Q: The target is Virulence factor domain-containing protein, with this sequence: MAEVTVVFWRDIPAQVIVGKGRRGAKVQLTERFEQAIDRCAMKIGAKDADAYLAEWRKAPPYEAEGEQEDVARREAARLEAEYDTERLKALIASDGWAKA

The starting binder is a nanobody, numbered sequentially along its chain: QVQLQESGGGLVQPGGSLRLSCAASGFTYHFYVMSWVRQAPGEGREWVSGIITGTGKPDYADSVKGRFTIARDNVKNTLYLLMDSLKSDDTAVYYCAKTFAPSKRFSDQEYDSWGQGTQVTVSS

A: Every structure and effect on binding described here is computed, not measured.

Q: What does Q109I, in the binder's CDR3, do?

A: It is predicted to weaken binding, so the starting design remains the baseline. Neither glutamine nor isoleucine keeps up contact with the target here, so the contacts don't explain the loss.

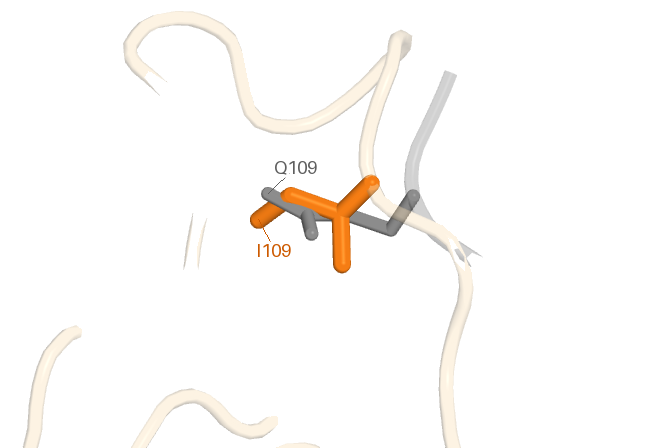
The Q109I swap, with the old side chain gray and the new one orange; target residues, blue in close-ups, are too distant to be drawn. Only one of the repeated predictions is pictured each time, with dashes for its possible hydrogen bonds; the discussion ignores those that don't recur across predictions.

Q: What about P58I, in CDR2?

A: It comes out ahead in the prediction and becomes the baseline. Neither residue has a lasting target contact. Elsewhere, binder Y29 reaches target Q35 and binder F100 reaches target D38, while the binder's H30, I52 and K57 lose some packing. Removing proline's backbone constraint may let the loop settle differently, an indirect effect.

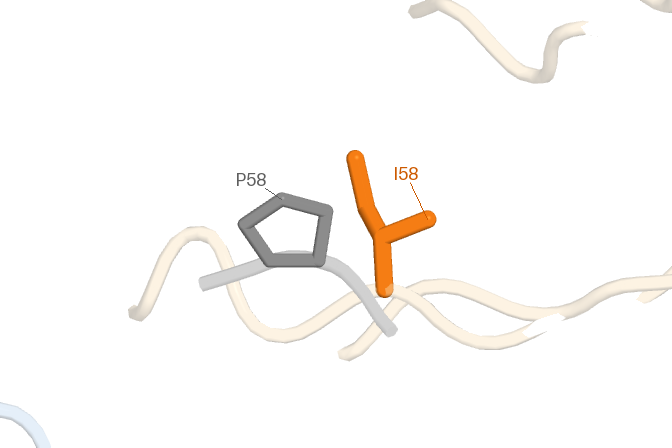
The P58I swap, with no target residue near enough to draw.

Q: How does P102D fare in CDR3?

A: It is predicted to destabilize the complex greatly, so proline stays. The proline ring rests against target L53 and W56, whereas aspartate keeps only W56. Neighbouring binder A101 also leaves target W56 for target Y52. A charged group probably pays heavily for shedding water beside this hydrophobic patch.

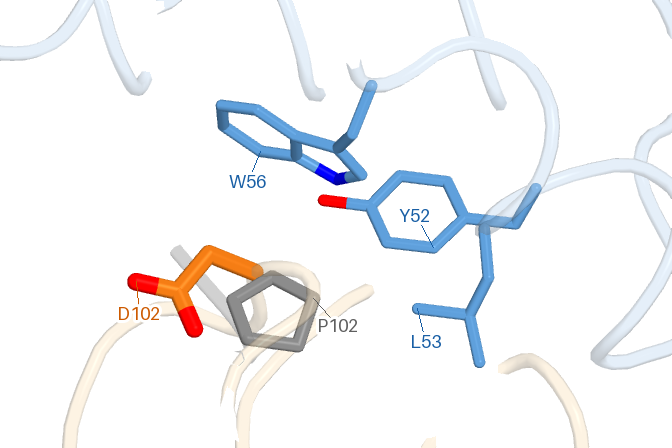
P102D beside target Y52, L53 and W56.

Q: And S107E, further along that loop?

A: Predicted binding is essentially unchanged, and the swap is not kept. Serine only grazes target R22, and glutamate finds no stable partner. An opposite charge nearby does not guarantee a salt bridge.

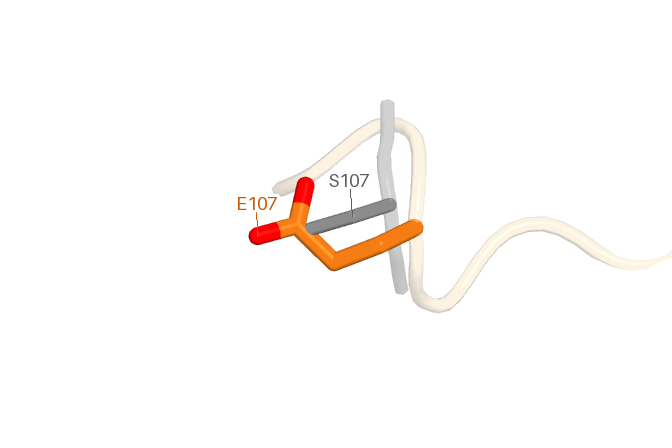
The S107E swap, with no target residue within drawing range.

Q: What happens with Y29R, in CDR1?

A: It comes out level in the prediction, and the baseline stands. Tyrosine hydrogen-bonds to target E34 and lies along target E34, Q35 and D38. Arginine covers the same residues but trades the hydrogen bond for a salt bridge to target E31. The exchange seems roughly even on this acidic surface.

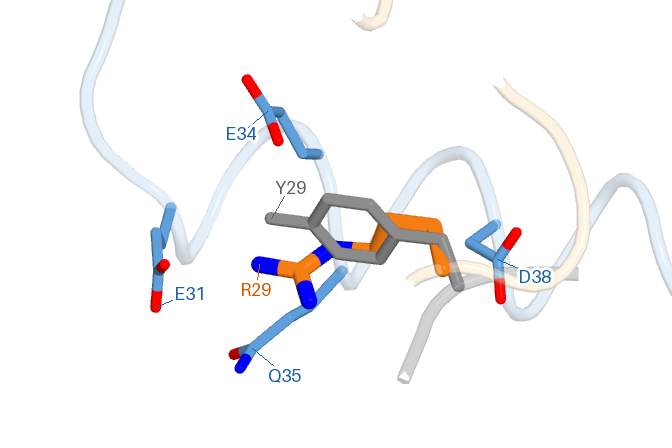
Y29R with target E31, E34, Q35 and D38.

Q: What is the effect of F100S, in CDR3?

A: The variant falls far behind in the prediction and is dropped. Phenylalanine spans target E34, I37, D38 and W56. With serine, the binder cannot be placed reliably, so its new contacts are unknown. A small polar side chain presumably cannot replace the ring's broad hydrophobic surface.

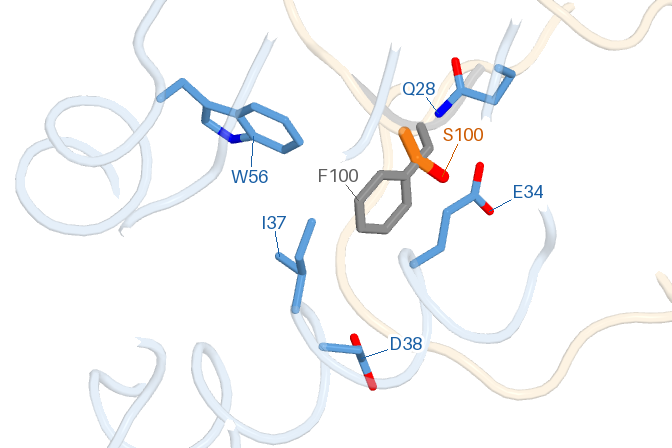
F100S shown with target Q28, E34, I37, D38 and W56.

Q: And A101I, next door?

A: This swap is predicted to strengthen binding, and it joins P58I in the baseline. Alanine touches only target W56; isoleucine keeps that contact and extends to A14 and Q15 on a target strand. The larger hydrophobic side chain likely fills space that alanine leaves empty, outweighing some packing lost by binder Y29, F100 and E110.

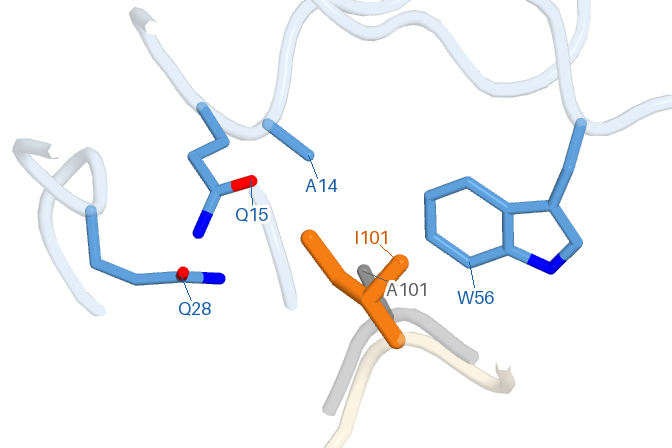
A101I among target A14, Q15, Q28 and W56.

Q: How does T55G, in CDR2, compare with that baseline?

A: It is predicted to destabilize the complex, so threonine remains. Threonine sits against target A49 and Y52. Glycine gives up both and forms a backbone-to-backbone hydrogen bond with target A46. That bond apparently does not repay the lost packing, and glycine may also loosen the loop.

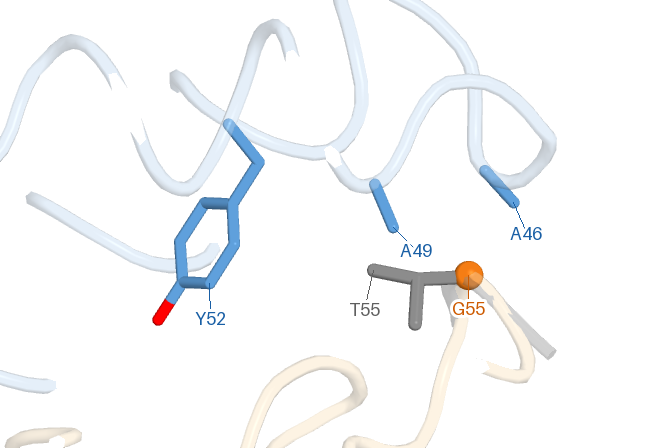
T55G near target A46, A49 and Y52.

Q: What does Y29H do?

A: The prediction hardly moves, and tyrosine is retained. Histidine preserves the hydrogen bond to target E34 and meets target E34 and D38, where tyrosine in this baseline meets E31, E34 and Q35. The position seems to accept different side chains that offer a polar partner to the target's acids.

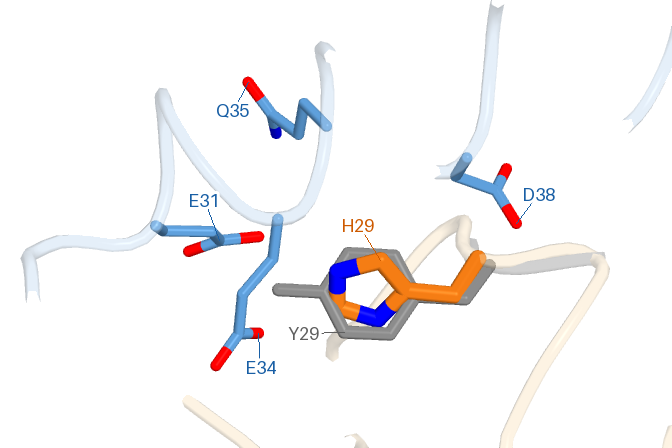
Y29H alongside target E31, E34, Q35 and D38.

Q: What about T28R+P102K, in CDR1 and CDR3 together?

A: The pair is predicted to weaken binding sharply, and neither swap is kept. In the baseline, binder T28 just brushes target D38, while binder P102 rests on target L53 and W56. The variant has no dependable placement. Losing the proline is a plausible cause, given P102D, but this step cannot separate the swaps.

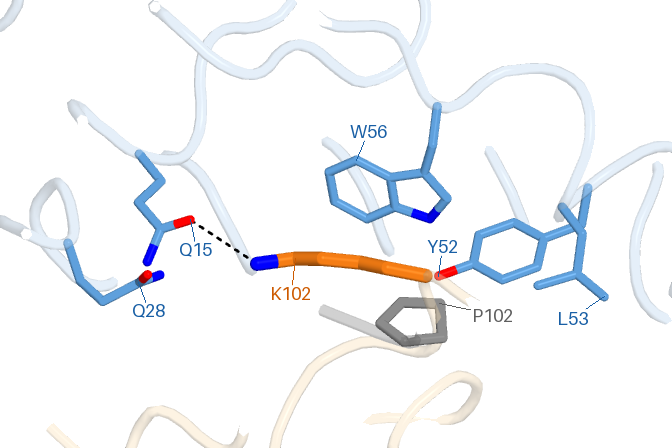
The P102K swap of the pair, with target Q15, Q28, Y52, L53 and W56.

Q: And the CDR3 charge reversal D108K?

A: Predicted binding stays about the same, so the baseline does too. Aspartate has only a glancing contact with target R22, and lysine has no persistent one. Binder T28 and H30 gain hydrogen bonds to target Q35 and D38, respectively, without a clear net benefit. Charge seems to matter little at this peripheral position.

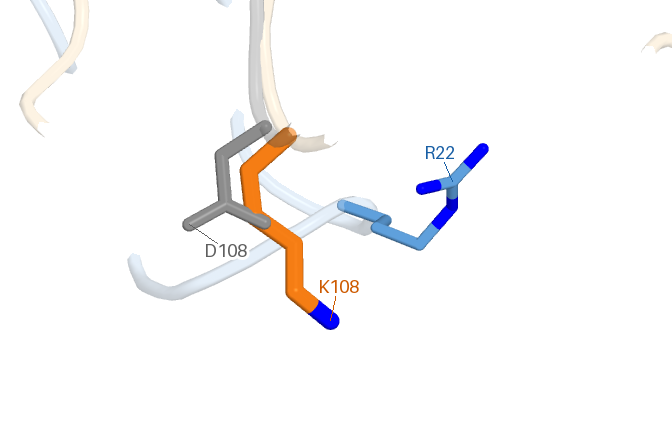
D108K with target R22.

Q: How does Y29R+I101F turn out?

A: It comes out behind in the prediction and is set aside. The arginine replaces tyrosine's hydrogen bond with salt bridges to target E31 and E34. The phenylalanine keeps isoleucine's contacts with target A14, Q15 and W56 and adds target Q28. Since Y29R alone is neutral on an earlier baseline, the bulky ring may be the poorer fit, though I101F is not isolated.

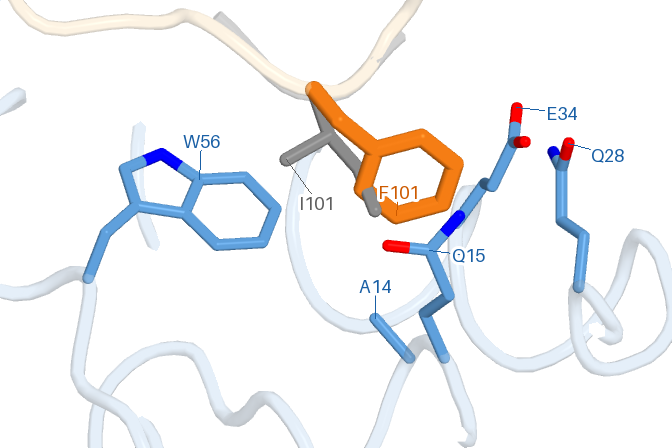
The I101F swap of the pair, among target A14, Q15, Q28, E34 and W56.

Q: What happens with F31V+F100V, in CDR1 and CDR3?

A: Together they are predicted to destabilize the complex severely, and both phenylalanines stay. Binder V31 retains the backbone hydrogen bond to target D38 and the contacts with target A41, M42 and Y52. Binder V100 holds target E34 but no longer reaches I37 or W56. That loss echoes F100S and suggests a need for size, although the smaller residue at binder position 31 may also contribute.

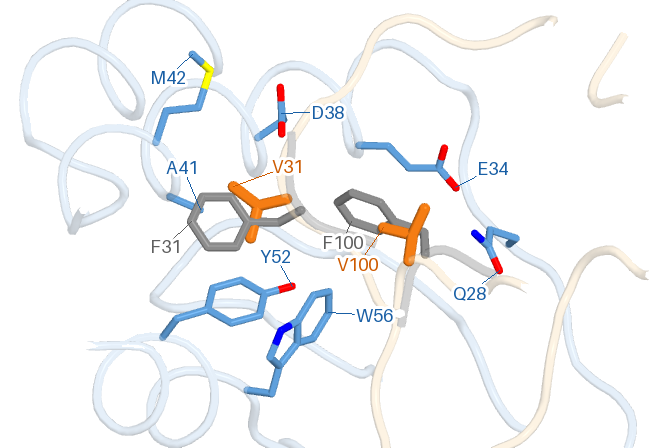
F31V+F100V with target residues including E34, D38, A41, M42, Y52 and W56.

Q: What does T55Y do?

A: It lands far behind the baseline in the prediction and is discarded. Tyrosine hydrogen-bonds to the backbone of target A46 and still touches target Y52, but loses threonine's contact with target A49. The binder shifts: its Y29 loses the hydrogen bond to target E34, and its F31 leaves target Y52. The ring is probably too large to fit without disturbing the rest of the interface.

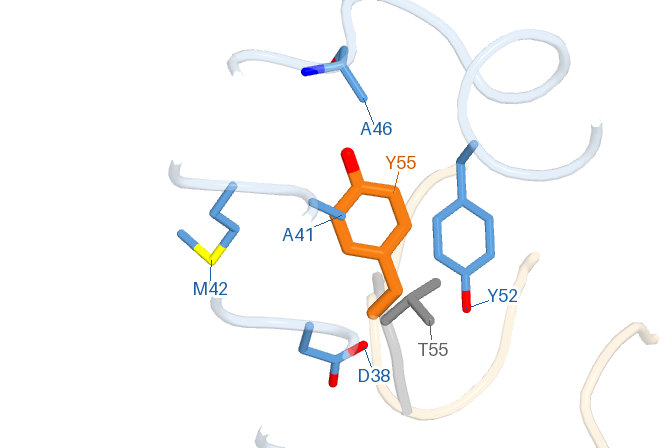
T55Y, with the old binder laid onto the new pose, near target D38, A41, M42, A46 and Y52.

Q: And P102Y?

A: A large weakening of binding is predicted, so the baseline holds. Tyrosine keeps target W56, reaches target A14, Q15 and Q28, and hydrogen-bonds to target E34. However, it abandons target L53, and binder I101 loses target Q15. The new contacts seem unable to make up for proline's compact fit or its control of loop shape.

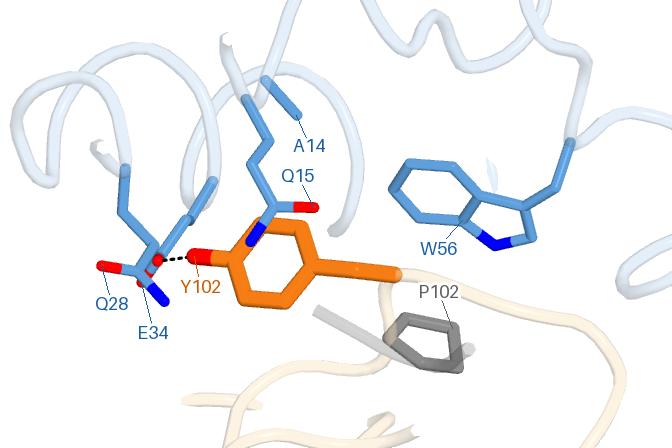
P102Y, with the old binder laid onto the new pose, beside target A14, Q15, Q28, E34 and W56.

Q: What about I52L+T55V, both in CDR2?

A: This pair is predicted to stabilize the complex, and both swaps enter the baseline. Binder L52 touches target Y52 as well as L53, where isoleucine touches only L53. Binder V55 keeps target A49 and exchanges target Y52 for K47. Binder H30 also gains contacts with target D38, and binder F31 with target A46. These similarly sized replacements may refine the hydrophobic fit, but neither can take the credit alone.

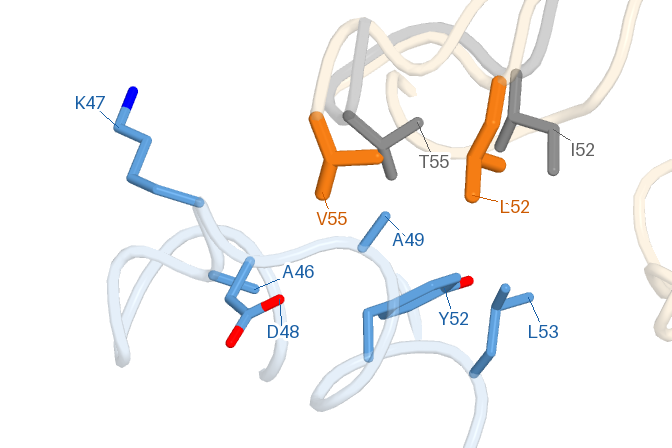
I52L+T55V with target A46, K47, D48, A49, Y52 and L53.

Q: How does F31Y+K57I fare, in CDR1 and CDR2?

A: The prediction puts it far behind, and it is not carried forward. Binder F31 nestles among target A41, M42, A46 and Y52, and binder K57 leans on target A49. The variant's position on the target is too uncertain to read contacts from. A hydroxyl in that largely nonpolar pocket could be costly, as could losing the lysine.

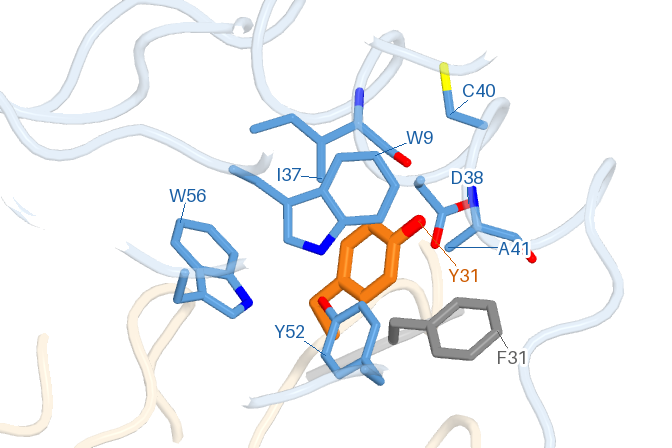
The F31Y swap, with the variant laid onto the earlier design's pose, near target residues including I37, D38, A41, Y52 and W56.

Q: What is the effect of P102L?

A: It is predicted to weaken binding greatly, and proline stays. Leucine keeps target L53 and W56 and adds target Y52, while binder K57 gains a salt bridge to target D50, so the contacts don't explain the drop. With charged, aromatic and aliphatic replacements all faring poorly, proline's rigid geometry is likely what matters.

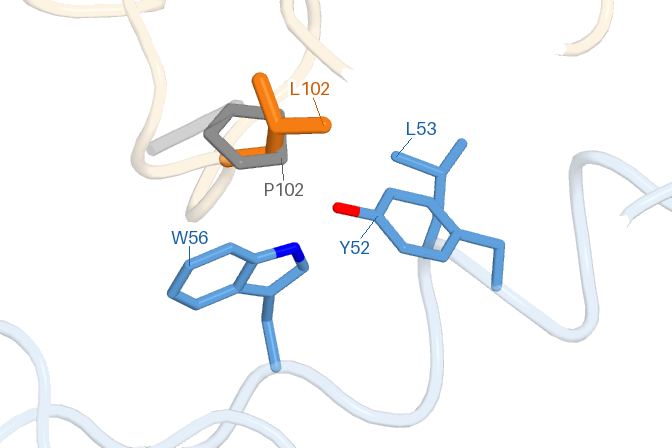
P102L against target Y52, L53 and W56.

Q: And K57Y?

A: This swap is predicted to destabilize the complex substantially and is not kept. Lysine and tyrosine both touch target A49, so the contacts offer no clear cause. Lysine's charge may help near target D50, with which it forms a salt bridge in some models, though not in this baseline.

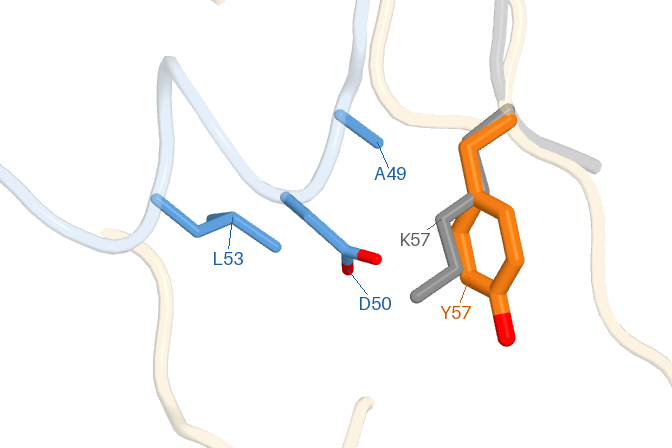
K57Y beside target A49, D50 and L53.

Q: Which design is best overall?

A: The one carrying I52L+T55V+P58I+A101I, which comes out far ahead of the start in the prediction and has a confidently modelled interface. Its sequence is: QVQLQESGGGLVQPGGSLRLSCAASGFTYHFYVMSWVRQAPGEGREWVSGILTGVGKIDYADSVKGRFTIARDNVKNTLYLLMDSLKSDDTAVYYCAKTFIPSKRFSDQEYDSWGQGTQVTVSS

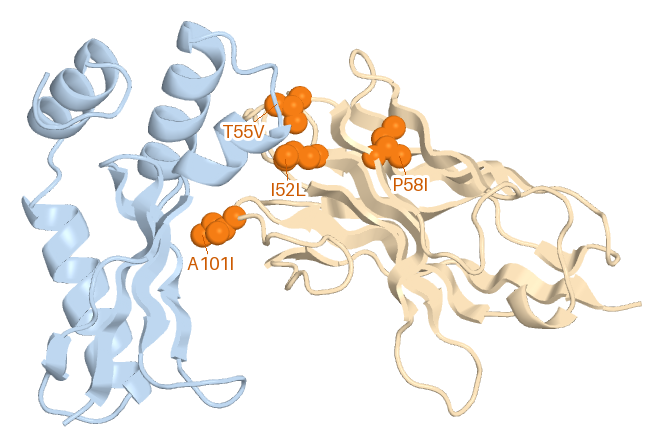
The whole final complex, with the target pale blue, the binder pale orange and side chains that differ from the start as orange spheres.

Q: What does this target want from a binder?

A: The predictions favor a closely fitted hydrophobic patch around target W56, supplied by the binder's CDR3. That means a large ring at F100 reaching target I37, a branched aliphatic side chain at I101 reaching target A14 and Q15, and proline at 102 against target L53.

In CDR1, they favor keeping binder H30 and F31 hydrogen-bonded to target D38, with the phenylalanine among target A41, M42 and Y52. Binder position 29 accepts tyrosine, histidine or arginine beside the target's acidic residues.

In CDR2, the favored combination is binder L52 with a compact V55, covering target K47, A49, Y52 and L53. Lysine is best kept at binder position 57, and isoleucine at 58 appears to help indirectly. Elsewhere, binder E110 makes a salt bridge to target K26, though no step tests its value.

The predictions argue against replacing binder P102, shrinking binder F100, or putting glycine or a bulky ring at binder position 55. Charge changes at binder positions 107 and 108 offer little. Side chains that match the available space and preserve loop shape appear to count for more than extra contacts alone.